User: The target is a DUF1893 domain-containing protein from Ruminococcus.

Target sequence: MITEMTYARQMLSIGGYKLVVCAKDSVHVSEDSGLDSLLSLVGEDTWIGAAAADKVVGKAAAMLFVLLRVKSLYAEVITETAKAVLEAQGIECVYGTLVERLIDADGKVCPSELAVENVVDPSDAPAALK

Starting nanobody, numbered sequentially: QVQLVESGGGLVQAGGSLRLSCAASGRTISDLNIGWFRQAPGKEREIVGAILPIRGKKYYADSVRGRVTISRDYAQNTVYLQMNSLKPEDTAVYYCAADDDGDNPSFPKPEGYAYWGQGTQVTVSS

A model of the two together, with the target as the first chain:
């Protein structure tokens, strides 16, 4: 029997999705590169204890996963600050590549990362991302 | 080969409820990804929700989440779409679709479904 984490990673790998959240009774998928899809799940008890898989996890995404209260996360790419946020909350995290910051080919920092740069409490992240 | 037959459509007043049925033959529904789609006049076909072979996990589109429930009846090999608090915007032809690959990478997109029913009309009057 396939586990939620195994399913989520398979959908991320072969399904073309950038976000997969797999809970006991529900699944969520998204191809969107931004955080709107993940933000739409905040405030729902449906995702407590879920396994999540995500292409790229910065501090902003990590704080949202904390708010969902996921049990575990796989990230193809994760930042050092995102990893620290998840570890502080006891969320199991496995990743492919660890990077210092999320930057594009032009050397510009991701806008979402700038928006949450000074956020300490994950509960403040949704307001900062609007 | 999977055949799907929708039923249960009709005319209902806003605020009402309706249950659609999708009777499947050729394969057991426990092996199928079953999706419900809808298409309003002049609009593209959009997913309403799906039930997956992976322990019956369910997906619902944001536009209907909280108002619809998908369930299965293994004895009748039938999947249901229960719709509550119906609105005029829910007026559409509703389609049942199936795919026999539980790891379908195109879920929840129409391209990920190999088999389709004929559709059943739902009309919600104000």
């Amino acid at each position: 029997m396939i586990t939620e984490m195994t399913y989520a990673r398979q959908m991320l790998s072969i399904g073309g999705y950038k976000l997969v959240v797999c809970a006991k009774d529900s699944v969520h998928v998204s191809e969107d590169s931004g955080l709107d899809s993940l933000l739409s799940l905040v405030g729902e008890d449906t995702w407590i204890g879920a396994a999540a898989a995500d292409k790229v996890v910065g501090k902003a995404a990590a704080m949202l996963f904390v708010l969902l209260r996921v049990k575990s996360l796989y990230a193809e790419v994760i930042t050092e600050t995102a990893k620290a946020v998840l570890e502080a909350q006891g969320i199991e995290c496995v990743y492919g590549t660890l990077v210092e910051r999320l930057i594009d080919a032009d050397g510009k920092v991701c806008p979402s990362e700038l928006a949450v740069e000074n956020v300490v409490d994950p509960s403040d992240a949704p307001a900062a991302l609007k | 080969q999977v055949q799907l037959v929708e039923s249960g459509g009709g005319l209902v007043q806003a605020g009402g409820s309706l249950r659609l049925s999708c009777a499947a033959s050729g394969r057991t529904i426990s092996d199928l990804n079953i999706g419900w789609f809808r298409q309003a006049p002049g609009k593209e076909r959009e997913i309403v929700g799906a039930i997956l072979p992976i322990r019956g996990k369910k997906y619902y589109a944001d536009s209907v989440r909280g108002r619809v429930t998908i369930s299965r009846d293994y004895a009748q090999n039938t999947v249901y779409l229960q719709m509550n608090s119906l609105k005029p915007e829910d007026t559409a032809v509703y389609y049942c679709a199936a795919d026999d690959d539980g790891d379908n990478p195109s879920f929840p997109k129409p391209e990920g479904y190999a088999y389709w029913g004929q559709g059943t009309q739902v009309t919600v009057s104000s």

All structures and binding effects here are computed, not measured.

Would changing the binder's proline 105 to phenylalanine and serine 106 to lysine likely compromise its hold?

Advisor: Unlikely; the predicted hold tightens, and this becomes the working design. In CDR3, Phe105 packs against target Ile2 and Gln10, whereas proline lay against Ile14 and Gly15. Lys106 adds a backbone hydrogen bond to target Tyr7. Either edit could be responsible.

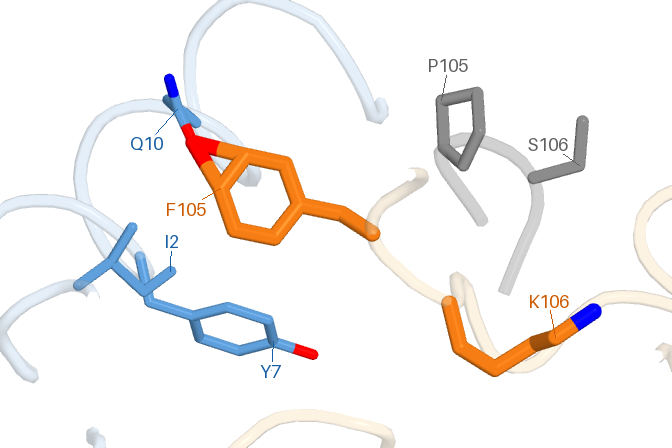
Proline 105 to phenylalanine and serine 106 to lysine, with old side chains gray, new ones orange, and target Ile2, Tyr7 and Gln10 blue. In every panel, a dashed line is a polar contact in that particular model; only those that persist from model to model count as bonds in the text.

User: Is binding expected to rise or fall with lysine 58 to histidine and phenylalanine 105 to isoleucine?

Advisor: It likely falls sharply, so both are dropped. Lys58 in CDR2 paired its backbone with target Asp25 and Val27, but the variant cannot be placed reliably, leaving the cause uncertain.

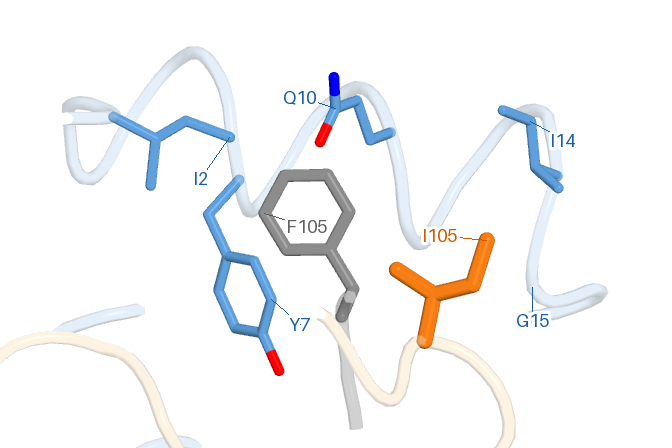
Phenylalanine 105 to isoleucine, near target Tyr7, Gln10 and Ile14.

User: What does glutamate 111 to serine do to the complex?

Advisor: It greatly weakens the modelled complex, so glutamate stays. Neither residue consistently touches the target, but binder Phe105 shifts from target Ile2 to Met11, and binder Phe107 loses target Tyr17. Glu111 may support CDR3's shape.

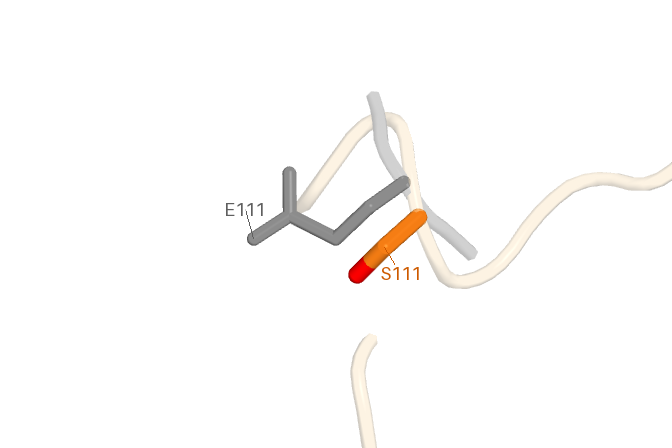
Glutamate 111 to serine, with no target residue close enough to draw.

User: Would proline 108 to valine loosen the hold?

Advisor: No, it probably tightens it, and valine is kept. Proline only grazed target Met11 and Tyr17, while valine packs against Tyr17. Its branched, nonpolar side chain may suit that ring better.

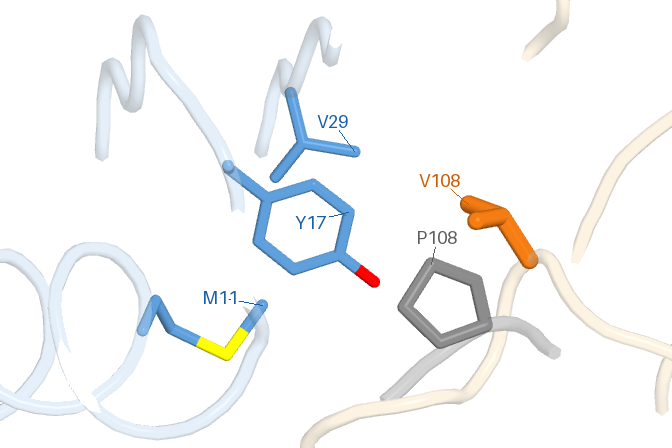
Proline 108 to valine, near target Met11, Tyr17 and Val29.

User: Should phenylalanine 105 to leucine with phenylalanine 107 to alanine keep, gain or lose binding?

Advisor: The pair is predicted to lose binding and is discarded. In the working design, Phe105 now covers target Tyr7, Gln10, Met11 and Ile14. Leucine does too, but lacks its backbone hydrogen bond to Tyr17. Alanine gives up Phe107's packing on target Met11 and Val29. Either loss could matter.

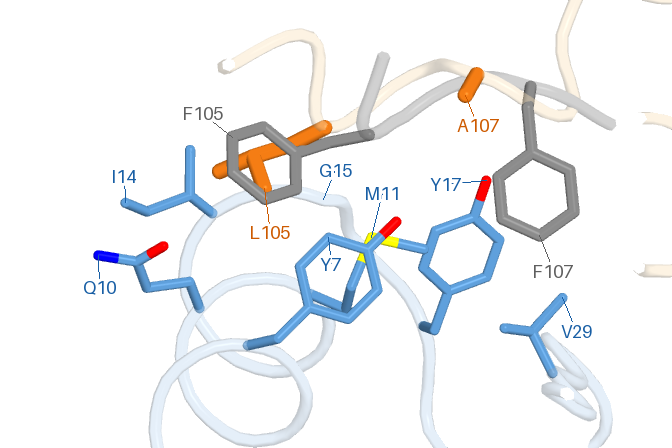
Phenylalanine 105 to leucine and phenylalanine 107 to alanine, near target Met11, Ile14 and Val29.

User: How does phenylalanine 107 to isoleucine affect the complex's strength?

Advisor: It is predicted to weaken it, so Phe107 remains. Isoleucine retains target Met11 and gains a backbone hydrogen bond to Tyr17, but misses Val29. The ring's longer reach seems useful.

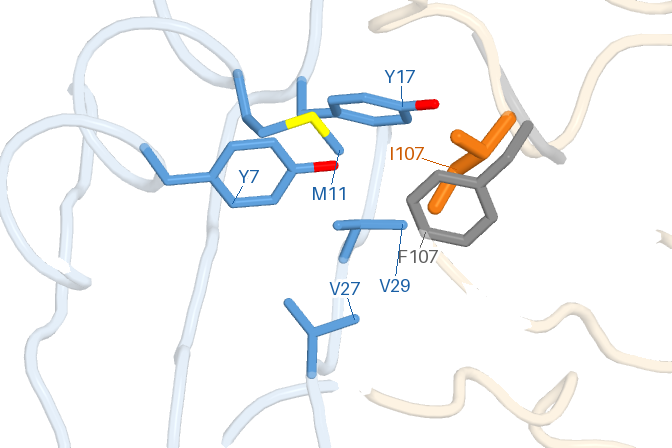
Phenylalanine 107 to isoleucine, near target Met11, Tyr17 and Val29.

User: Would lysine 106 to asparagine compromise the hold?

Advisor: Yes, probably, so lysine stays. It brushes target Ile14, Gly15 and Tyr17, while the shorter asparagine brushes only the last two. Such faint contacts explain little.

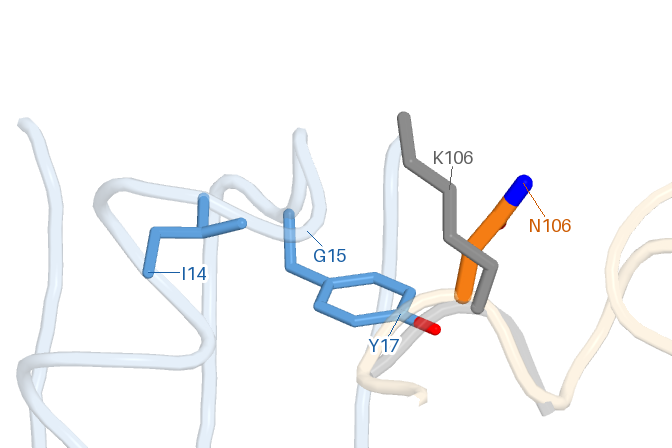
Lysine 106 to asparagine, near target Ile14, Gly15 and Tyr17.

User: Is phenylalanine 105 to histidine expected to keep, gain or lose binding?

Advisor: It likely loses binding and is set aside. Histidine still meets target Met11 and Ile14 but no longer Tyr7 or Gln10. A smaller, more polar ring apparently covers this helix face less well.

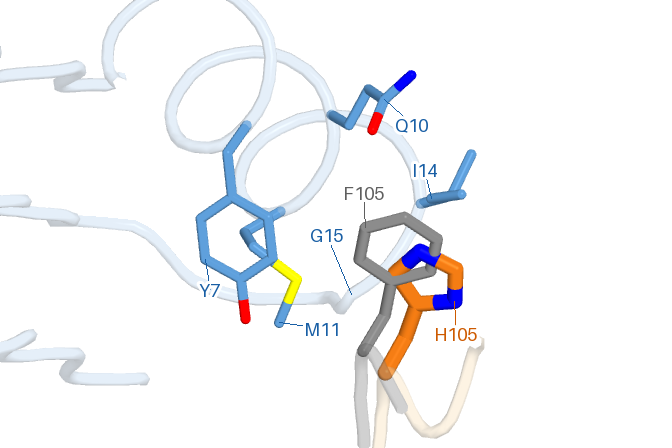
Phenylalanine 105 to histidine, near target Tyr7, Gln10, Met11 and Ile14.

User: What do isoleucine 54 to tyrosine, lysine 57 to arginine and aspartate 103 to phenylalanine do together?

Advisor: They strengthen the predicted complex, and all carry forward. In CDR2, Tyr54 packs against target Tyr7, where isoleucine had no stable contact. Arg57 preserves lysine's salt bridge to target Glu4 and hydrogen bond to Ala23's backbone, but loses Lys24. Position 103 has no lasting contact before or after. No edit can be credited alone.

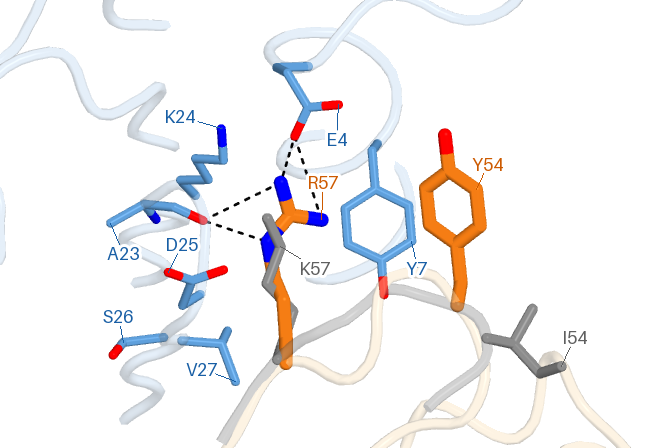
Isoleucine 54 to tyrosine and lysine 57 to arginine, near target Glu4, Tyr7 and Ala23.

User: Would glycine 56 to serine weaken the hold?

Advisor: Unlikely; the computed hold tightens, and serine joins the working design. Both residues merely skim target Asp25, so contacts do not explain it. Serine might steady CDR2, being less flexible than glycine.

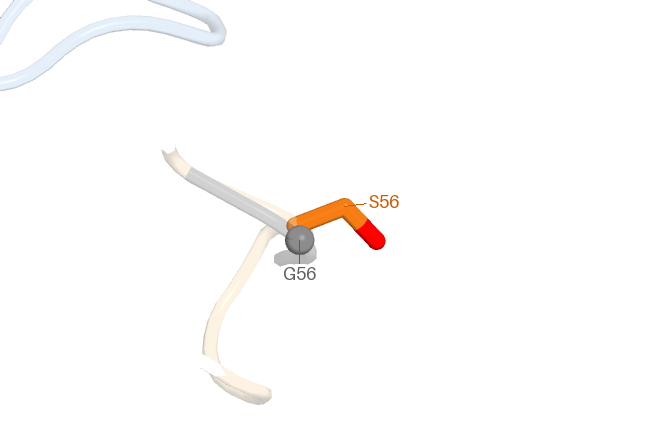
Glycine 56 to serine, with no target residue close enough to draw.

User: Should arginine 55 to lysine keep, gain or lose binding?

Advisor: It likely keeps about the same binding, and arginine stays. Lysine packs less against target Glu4 but preserves the salt bridge, suggesting that positive charge is what counts.

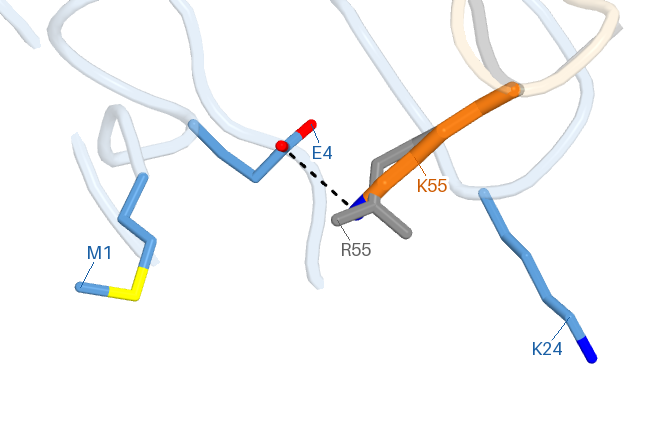
Arginine 55 to lysine, near target Met1, Glu4 and Lys24.

User: What does serine 56 to arginine do to the complex?

Advisor: It weakens it in the prediction, so serine remains. Despite its charge, arginine also just skims target Asp25 and forms no salt bridge. Its bulk may suit the loop poorly.

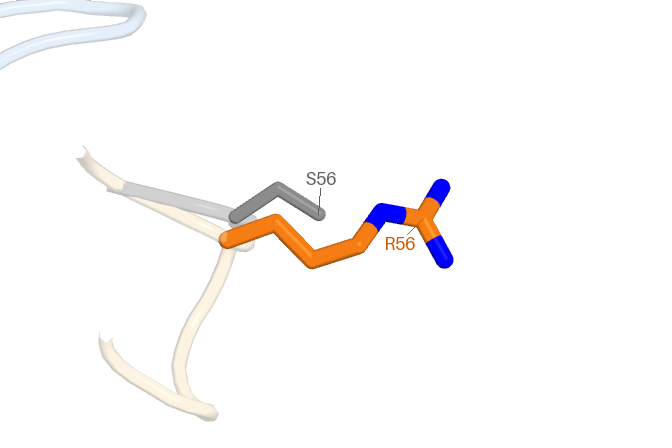
Serine 56 to arginine, with no target residue close enough to draw.

User: Would tyrosine 54 to lysine with phenylalanine 105 to tryptophan compromise the hold?

Advisor: Yes, severely by prediction, and neither is kept. Tyr54 now hydrogen-bonds to target Glu4 besides packing on Tyr7, and lysine does neither. Tryptophan retains Phe105's contacts, while binder Lys106 loses a hydrogen bond to target Ile14's backbone. This points toward position 54 without clearing tryptophan.

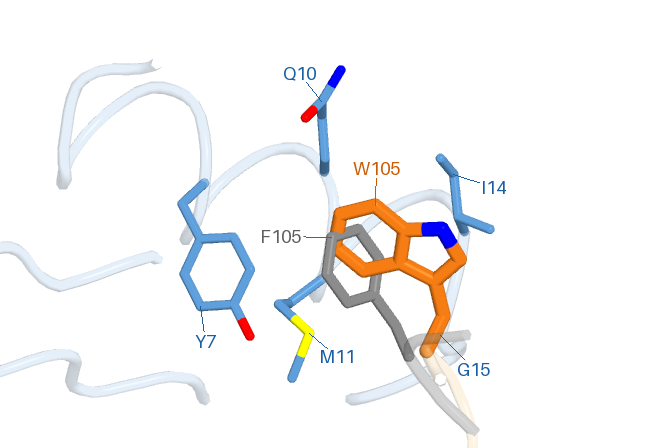
Phenylalanine 105 to tryptophan, near target Tyr7, Gln10, Met11 and Ile14.

User: Is tyrosine 54 to phenylalanine expected to keep, gain or lose binding?

Advisor: It likely loses binding, so tyrosine stays. Phenylalanine packs against target Tyr7 and adds Ile2, but has no hydroxyl for Glu4, which probably explains the decline. Binder Lys106 again loses its hydrogen bond.

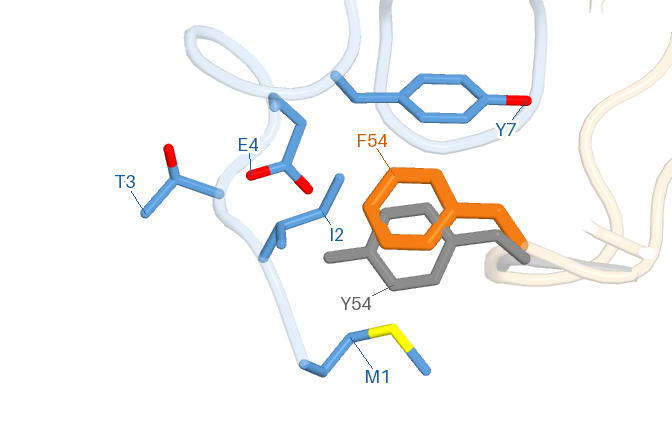
Tyrosine 54 to phenylalanine, near target Ile2, Glu4 and Tyr7.

User: How does phenylalanine 105 to serine affect the complex's strength?

Advisor: It weakens the modelled complex and is dropped. Serine keeps target Ile14 and the backbone hydrogen bond to Tyr17, but loses Tyr7, Gln10 and Met11. Binder Phe103 moves onto target Gln10, Met11 and Ile14, apparently without making up the loss.

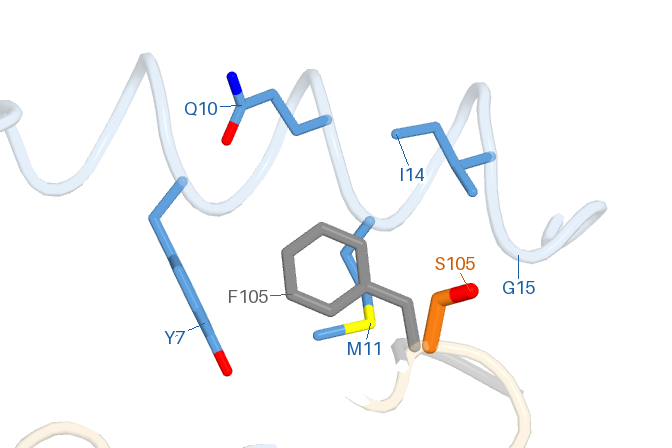
Phenylalanine 105 to serine, near target Tyr7, Gln10, Met11 and Ile14.

User: Which design is best overall, and what does this target want?

Advisor: The working design from the glycine 56 to serine step has a confidently modelled interface and far better predicted binding than the start.

Its sequence: QVQLVESGGGLVQAGGSLRLSCAASGRTISDLNIGWFRQAPGKEREIVGAILPYRSRKYYADSVRGRVTISRDYAQNTVYLQMNSLKPEDTAVYYCAADDDGFNFKFVKPEGYAYWGQGTQVTVSS

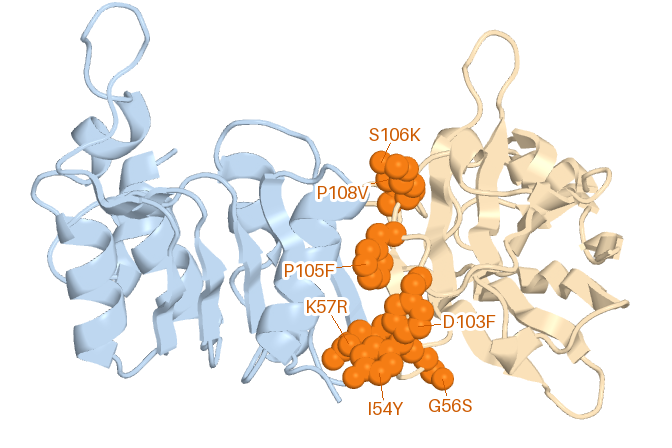
The final complex, with the target pale blue, the binder pale orange and changed side chains as orange spheres.

In the binder's CDR3, the predictions favor phenylalanine at 105 against the target's Tyr7 to Ile14 helix face, phenylalanine at 107 spanning Met11 and Val29, valine at 108 on Tyr17, and lysine at 106.

In CDR2, they favor Tyr54, with its ring on target Tyr7 and hydroxyl on Glu4, positive side chains at 55 and 57 for that same glutamate, and serine at 56.

Binder Lys58 pairs its backbone with target Asp25 and Val27, Tyr59 packs along that strand, and Arg65 and Lys109 form salt bridges to target Glu44 and Glu31, though none was edited alone.

The predictions argue against shrinking the side chains at 105 or 107, removing Tyr54's hydroxyl, placing arginine at 56, or swapping Glu111 for serine, even though it makes no steady contact.